Side-chain chemistry at a nanobody interface with RPUSD3

A protein surface that mixes charged, polar and nonpolar groups poses a problem of matching: a binder must cover the nonpolar patches while compensating the polar groups for the water it displaces. Here that surface belonged to human mitochondrial mRNA pseudouridine synthase RPUSD3, and the binder was a nanobody of 123 residues. All structures and binding outcomes were predicted in silico from a model of the interface, and none was measured.

The target sequence was: LGVRPVPEDAGFGTEARHQRQPRGSCQRSGPLGDQPFAGLLPKNLSREELVDALRAAVVDRKGPLVTLNKPQGLPVTGKPGELTLFSVLPELSQSLGLREQELQVVRASGKESSGLVLLSSCPQTASRLQKYFTHARRAQRPTATYCAVTDGIPAASEGKIQAALKLEHIDGVNLTVPVKAPSRKDILEGVKKTLSHFRVVATGSGCALVQLQPLTVFSSQLQVHMVLQLCPVLGDHMYSARVGTVLGQRFLLPAENNKPQRQVLDEALLRRLHLTPSQAAQLPLHLHLHRLLLPGTRARDTPVELLAPLPPYFSRTLQCLGLRLQ

The starting nanobody was: EVQLVESGGGLVKPGGSLRLSCAASGFTFSNYAAAWFRQAPGKEREFVSAISWSGSTYYADSVKGRFTISRDNAKNSLYLQMNSLRAEDTAVYYCAATPGYETFYSSHEYDYWGQGTLVTVSS

Residues were numbered sequentially along each chain, without an antibody numbering scheme. The starting design had no reliable placement on the target, and each variant was made from the best design so far.

The predicted affinity of the T103D+S107P variant, altered in the binder's third binding loop (CDR3), came out ahead of the start. Neither design could be placed with confidence, so no contact explained the gain. Both changes were carried forward.

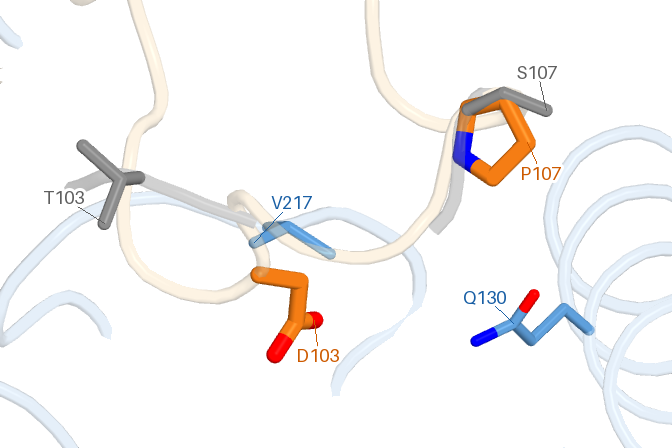
T103D+S107P near target Q130 and V217, with the old binder laid onto the new pose, old side chains in gray, new ones in orange and target residues in blue. Throughout, dashed lines are the polar contacts of just the one model drawn; the description keeps to bonds found in a majority of the models.

A35G, in CDR1, rendered the binder less sticky toward the target in the prediction and was dropped. The pose remained uncertain, although removing a methyl group may have cost the nanobody some internal packing.

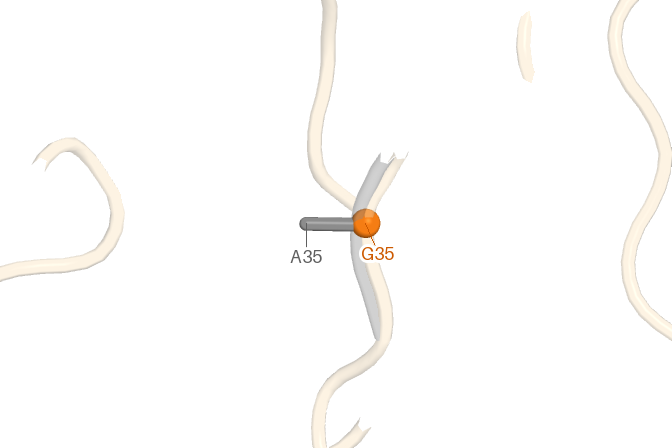
A35G, with the old binder laid onto the new pose and no target residue near enough to draw.

CDR3 was altered by S106G+P107S, and the computed grip stayed about as it was. Binder G106 found no lasting partner, while S107 only grazed target Q130. The variant was not adopted.

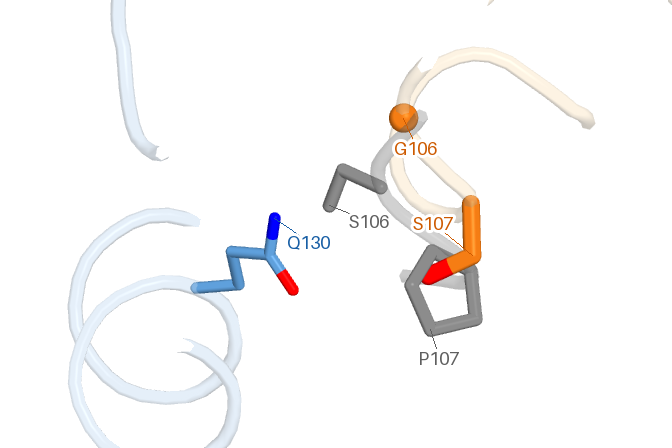
S106G+P107S beside target Q130.

The predicted affinity of the CDR3 variant Y110F came out far ahead of the best design so far, and the change was kept. The binder now had a well-defined pose, yet its F110 made no consistent contact with the target. Removing the hydroxyl may therefore have acted indirectly, through the shape of the loop.

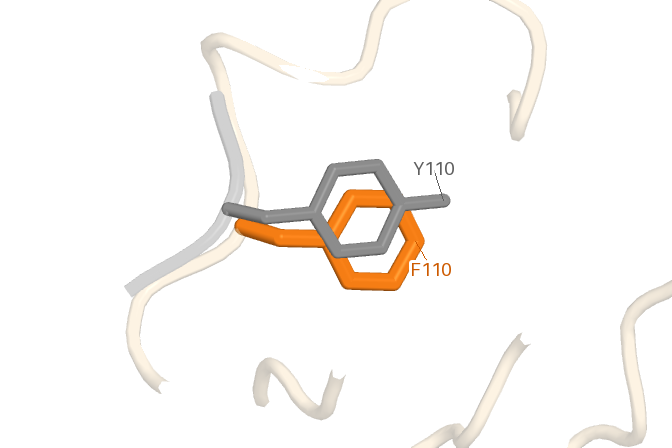
Y110F, with no target residue near enough to draw.

Y101H+P107S+F110Y, all in CDR3, left the modelled binder about as sticky as before and was set aside. Histidine at binder position 101 rested against target V217 as tyrosine had, suggesting that either ring could serve. Binder S107 and Y110 had no steady partners, binder Y105 lost its packing with target V76, and binder D61 came near the like charge of target E102. Phenylalanine at 110 was evidently dispensable in this combination.

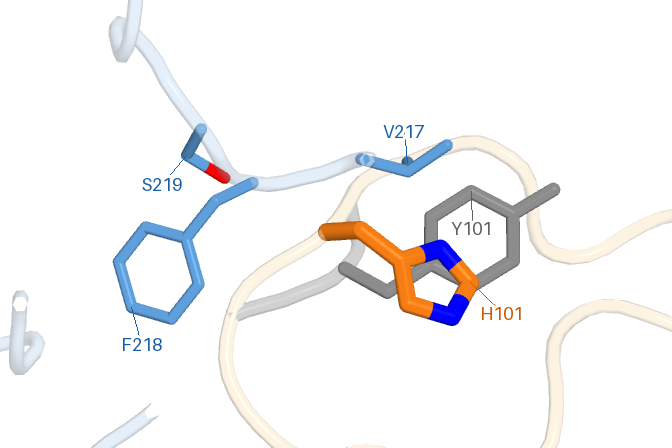
Y101H with target V217, F218 and S219.

The binder was altered in CDR3 by S106D+H108F, and its predicted grip loosened slightly. Binder position 106 traded packing against target Q130 for a salt bridge with target R137. Binder H108 had lain along the target helix at Q130, K131 and T134, its backbone hydrogen-bonded to R138, whereas phenylalanine met only S127 and Q130. The new salt bridge may not have repaid that loss, but the two effects were not separated, and neither change was kept.

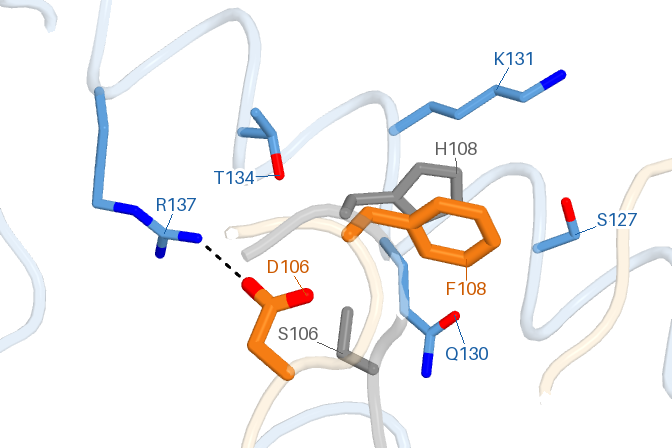
S106D+H108F with target S127, Q130, K131, T134 and R137.

The computed affinity of the W53Y+P107S+F110Y variant came out far behind. Binder W53, in CDR2, had packed against target L167, E168, H169 and N174, and the variant could no longer be placed reliably. A smaller ring might cover that patch less well than the broad indole, although the two CDR3 reversions could also have been responsible.

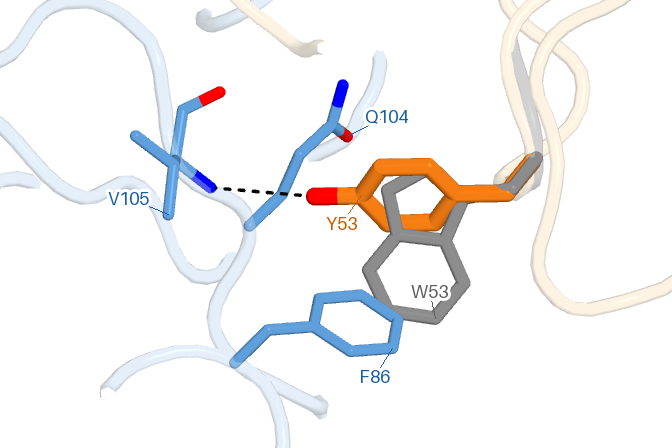
W53Y, with the old binder laid onto the new pose and target F86, Q104 and V105 drawn.

P107G+F110Y rendered the binder far less sticky in the model. Binder P107 had only brushed target Q130, and neither new residue held a steady contact. Elsewhere in CDR3, however, G100 lost its backbone hydrogen bond with target S219, and binder S106 came away from target Q130. Flexible glycine in place of rigid proline may have unsettled the loop, though its share could not be separated from that of F110Y.

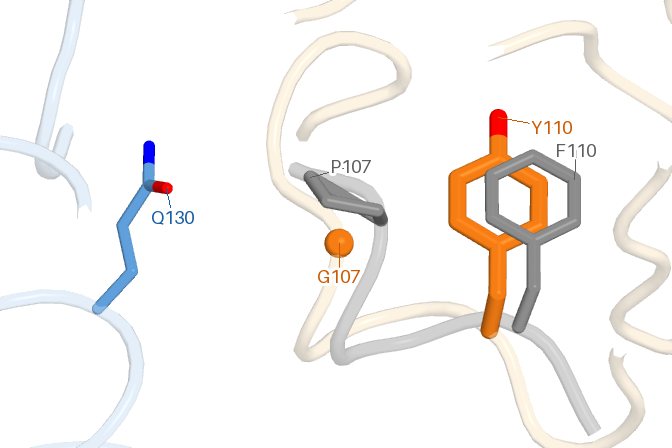
P107G+F110Y near target Q130.

The binder was altered by N31R+S56D+D61R+E102D+D103E, and its predicted grip tightened. In CDR1, R31 gave up the asparagine's hydrogen bond to the backbone of target E189 but still packed there, adding a salt bridge with target E168 and a hydrogen bond to the backbone of target L167. Framework R61 lay against target P90 and paired with target E102, placing a positive charge where the binder had carried a negative one. In CDR2, D56 met target P80, while binder Y58 gained contacts along target G78, K79 and P80.

In CDR3, the shorter D102 hydrogen-bonded to target S219, replacing the glutamate's packing there and its backbone bond to target T77. The longer binder E103 preserved contacts with target V76 and T77 and also reached the backbone of T77. Better charge pairing and reach plausibly contributed, but no change was tested alone. All five were carried forward.

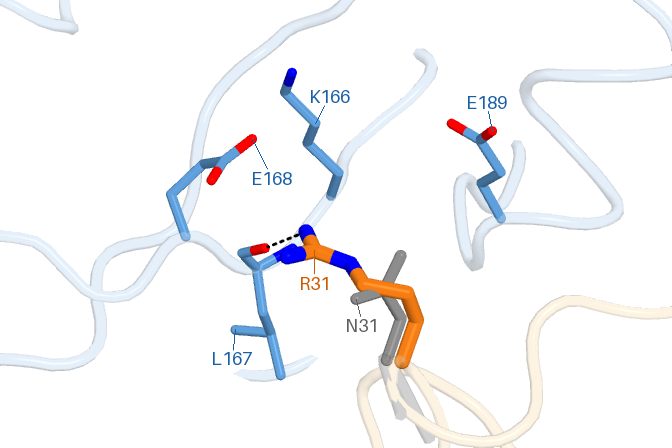
N31R with target K166, L167, E168 and E189.

The predicted affinity of the D56W variant, set against this new best design so far, came out behind. Tryptophan spread over target G78, K79 and P80, where aspartate had met only P80. However, binder Y58 lost its packing with target K79, as did framework E44 with target P123 and Q124. The bulky ring may have gained its surface at the expense of existing contacts.

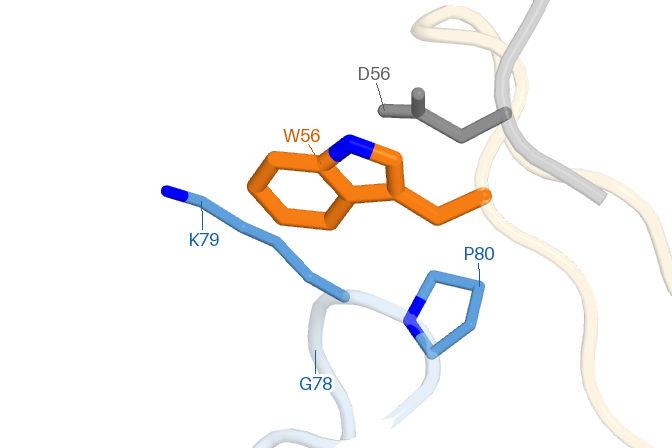
D56W with target G78, K79 and P80.

S54E, in CDR2, made the modelled binder neither appreciably more nor less sticky. Serine had scarcely reached target H169 and N174, whereas glutamate hydrogen-bonded to both and formed a salt bridge with target K79. Meanwhile binder Y58 lost its packing with that lysine, and binder D102 its hydrogen bond to target S219. These losses, with the cost of stripping water from a carboxylate, may have cancelled the gains, and serine was retained.

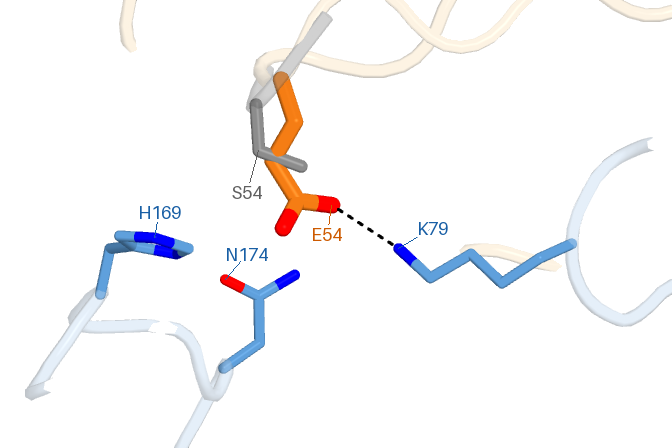
S54E with target K79, H169 and N174.

CDR3 was altered by S106D+P107A, and the expected grip loosened. Binder position 106 moved from target Q130 to Q104 and the backbone of V105, while binder A107 engaged target V106 and Q130. Farther away, binder F27 and D56 lost their packing with target L188 and P80, respectively. This suggested a shift of the whole binder that cost more than the local contacts returned.

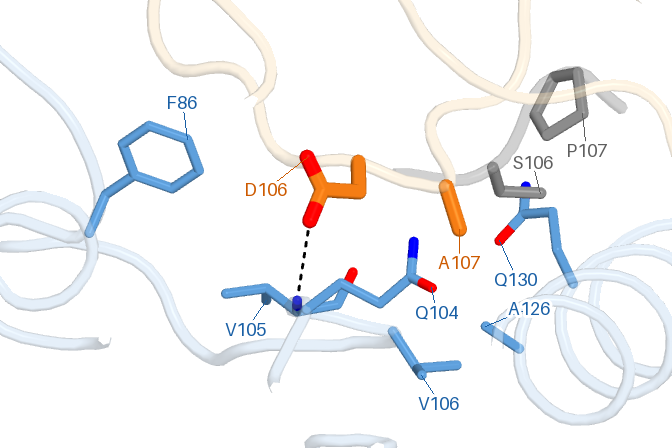
S106D+P107A, with the old binder laid onto the new pose, near target Q104, V105, V106 and Q130.

The computed affinity of the S54T+S106D+P107A variant came out behind. Binder T54 packed against target H169 and binder D106 stayed on target Q130, but A107 had no stable partner. In CDR2, D56 slid from target P80 to K79, and binder Y58 lost its hydrogen bond to the backbone of target G78. Loss of the proline's rigidity was again a possible cause.

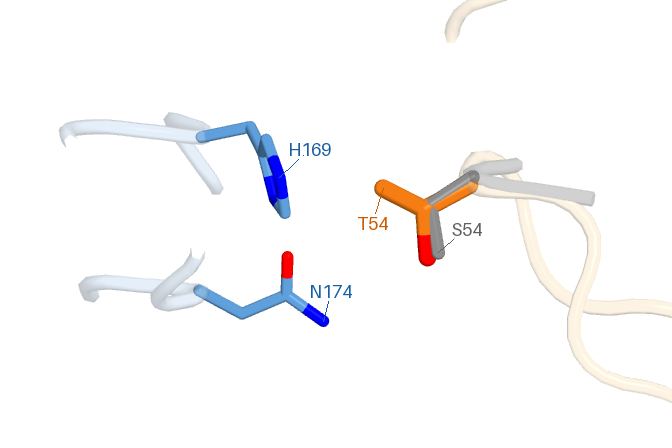
S54T with target H169 and N174.

S54T+T98E+S106D left the binder about equally sticky in the prediction and was not adopted. In CDR3, E98 formed a salt bridge with target K192, which threonine had only skimmed, while binder T54 and D106 rested on target H169 and Q130, respectively. Binder F27 lost its packing with target L188, and binder Y32 its hydrogen bond to the same residue, perhaps offsetting the new charge pair.

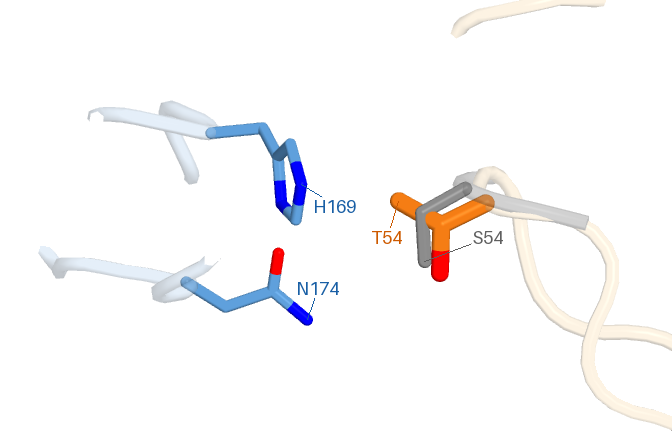
S54T in this variant, beside target H169 and N174.

The best design overall differed from the start by N31R+S56D+D61R+E102D+T103E+S107P+Y110F. It was predicted to bind far better than the starting nanobody, with a confidently modelled interface.

Its sequence was: EVQLVESGGGLVKPGGSLRLSCAASGFTFSRYAAAWFRQAPGKEREFVSAISWSGDTYYARSVKGRFTISRDNAKNSLYLQMNSLRAEDTAVYYCAATPGYDEFYSPHEFDYWGQGTLVTVSS

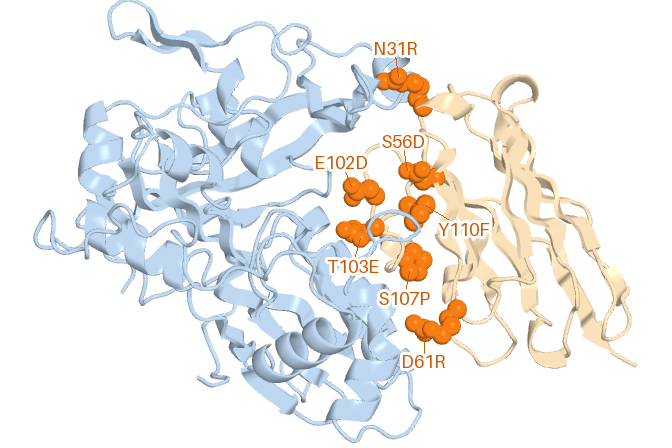
The final complex, with the target in pale blue, the binder in pale orange and side chains that differ from the start as orange spheres.

The predictions favored a binder that combined aromatic packing with matched charges. Binder W53 covered the target patch around L167 and H169, Y58 followed target T77 to P80, and Y105 lay against target V76 and V105 to R107, while binder F27 and Y32 held target L188. Arginines at binder positions 31 and 61 faced target E168 and E102, and acids at binder positions 109 and 111 faced target R137 and K192. In CDR3, the G100 backbone and a short acid at 102 bonded to target S219, a longer acid at 103 reached target T77, and histidine at 108 lined the target helix.

The predictions also generally favored proline at binder position 107 and phenylalanine at 110, although both made little or no contact and could be replaced in some combinations. They disfavored glycine at 35, tryptophan at 56, and combinations that shrank W53 or put glycine or alanine at 107. Additional salt bridges from binder positions 54, 98 and 106 brought no predicted gain in variants that gave up established contacts elsewhere.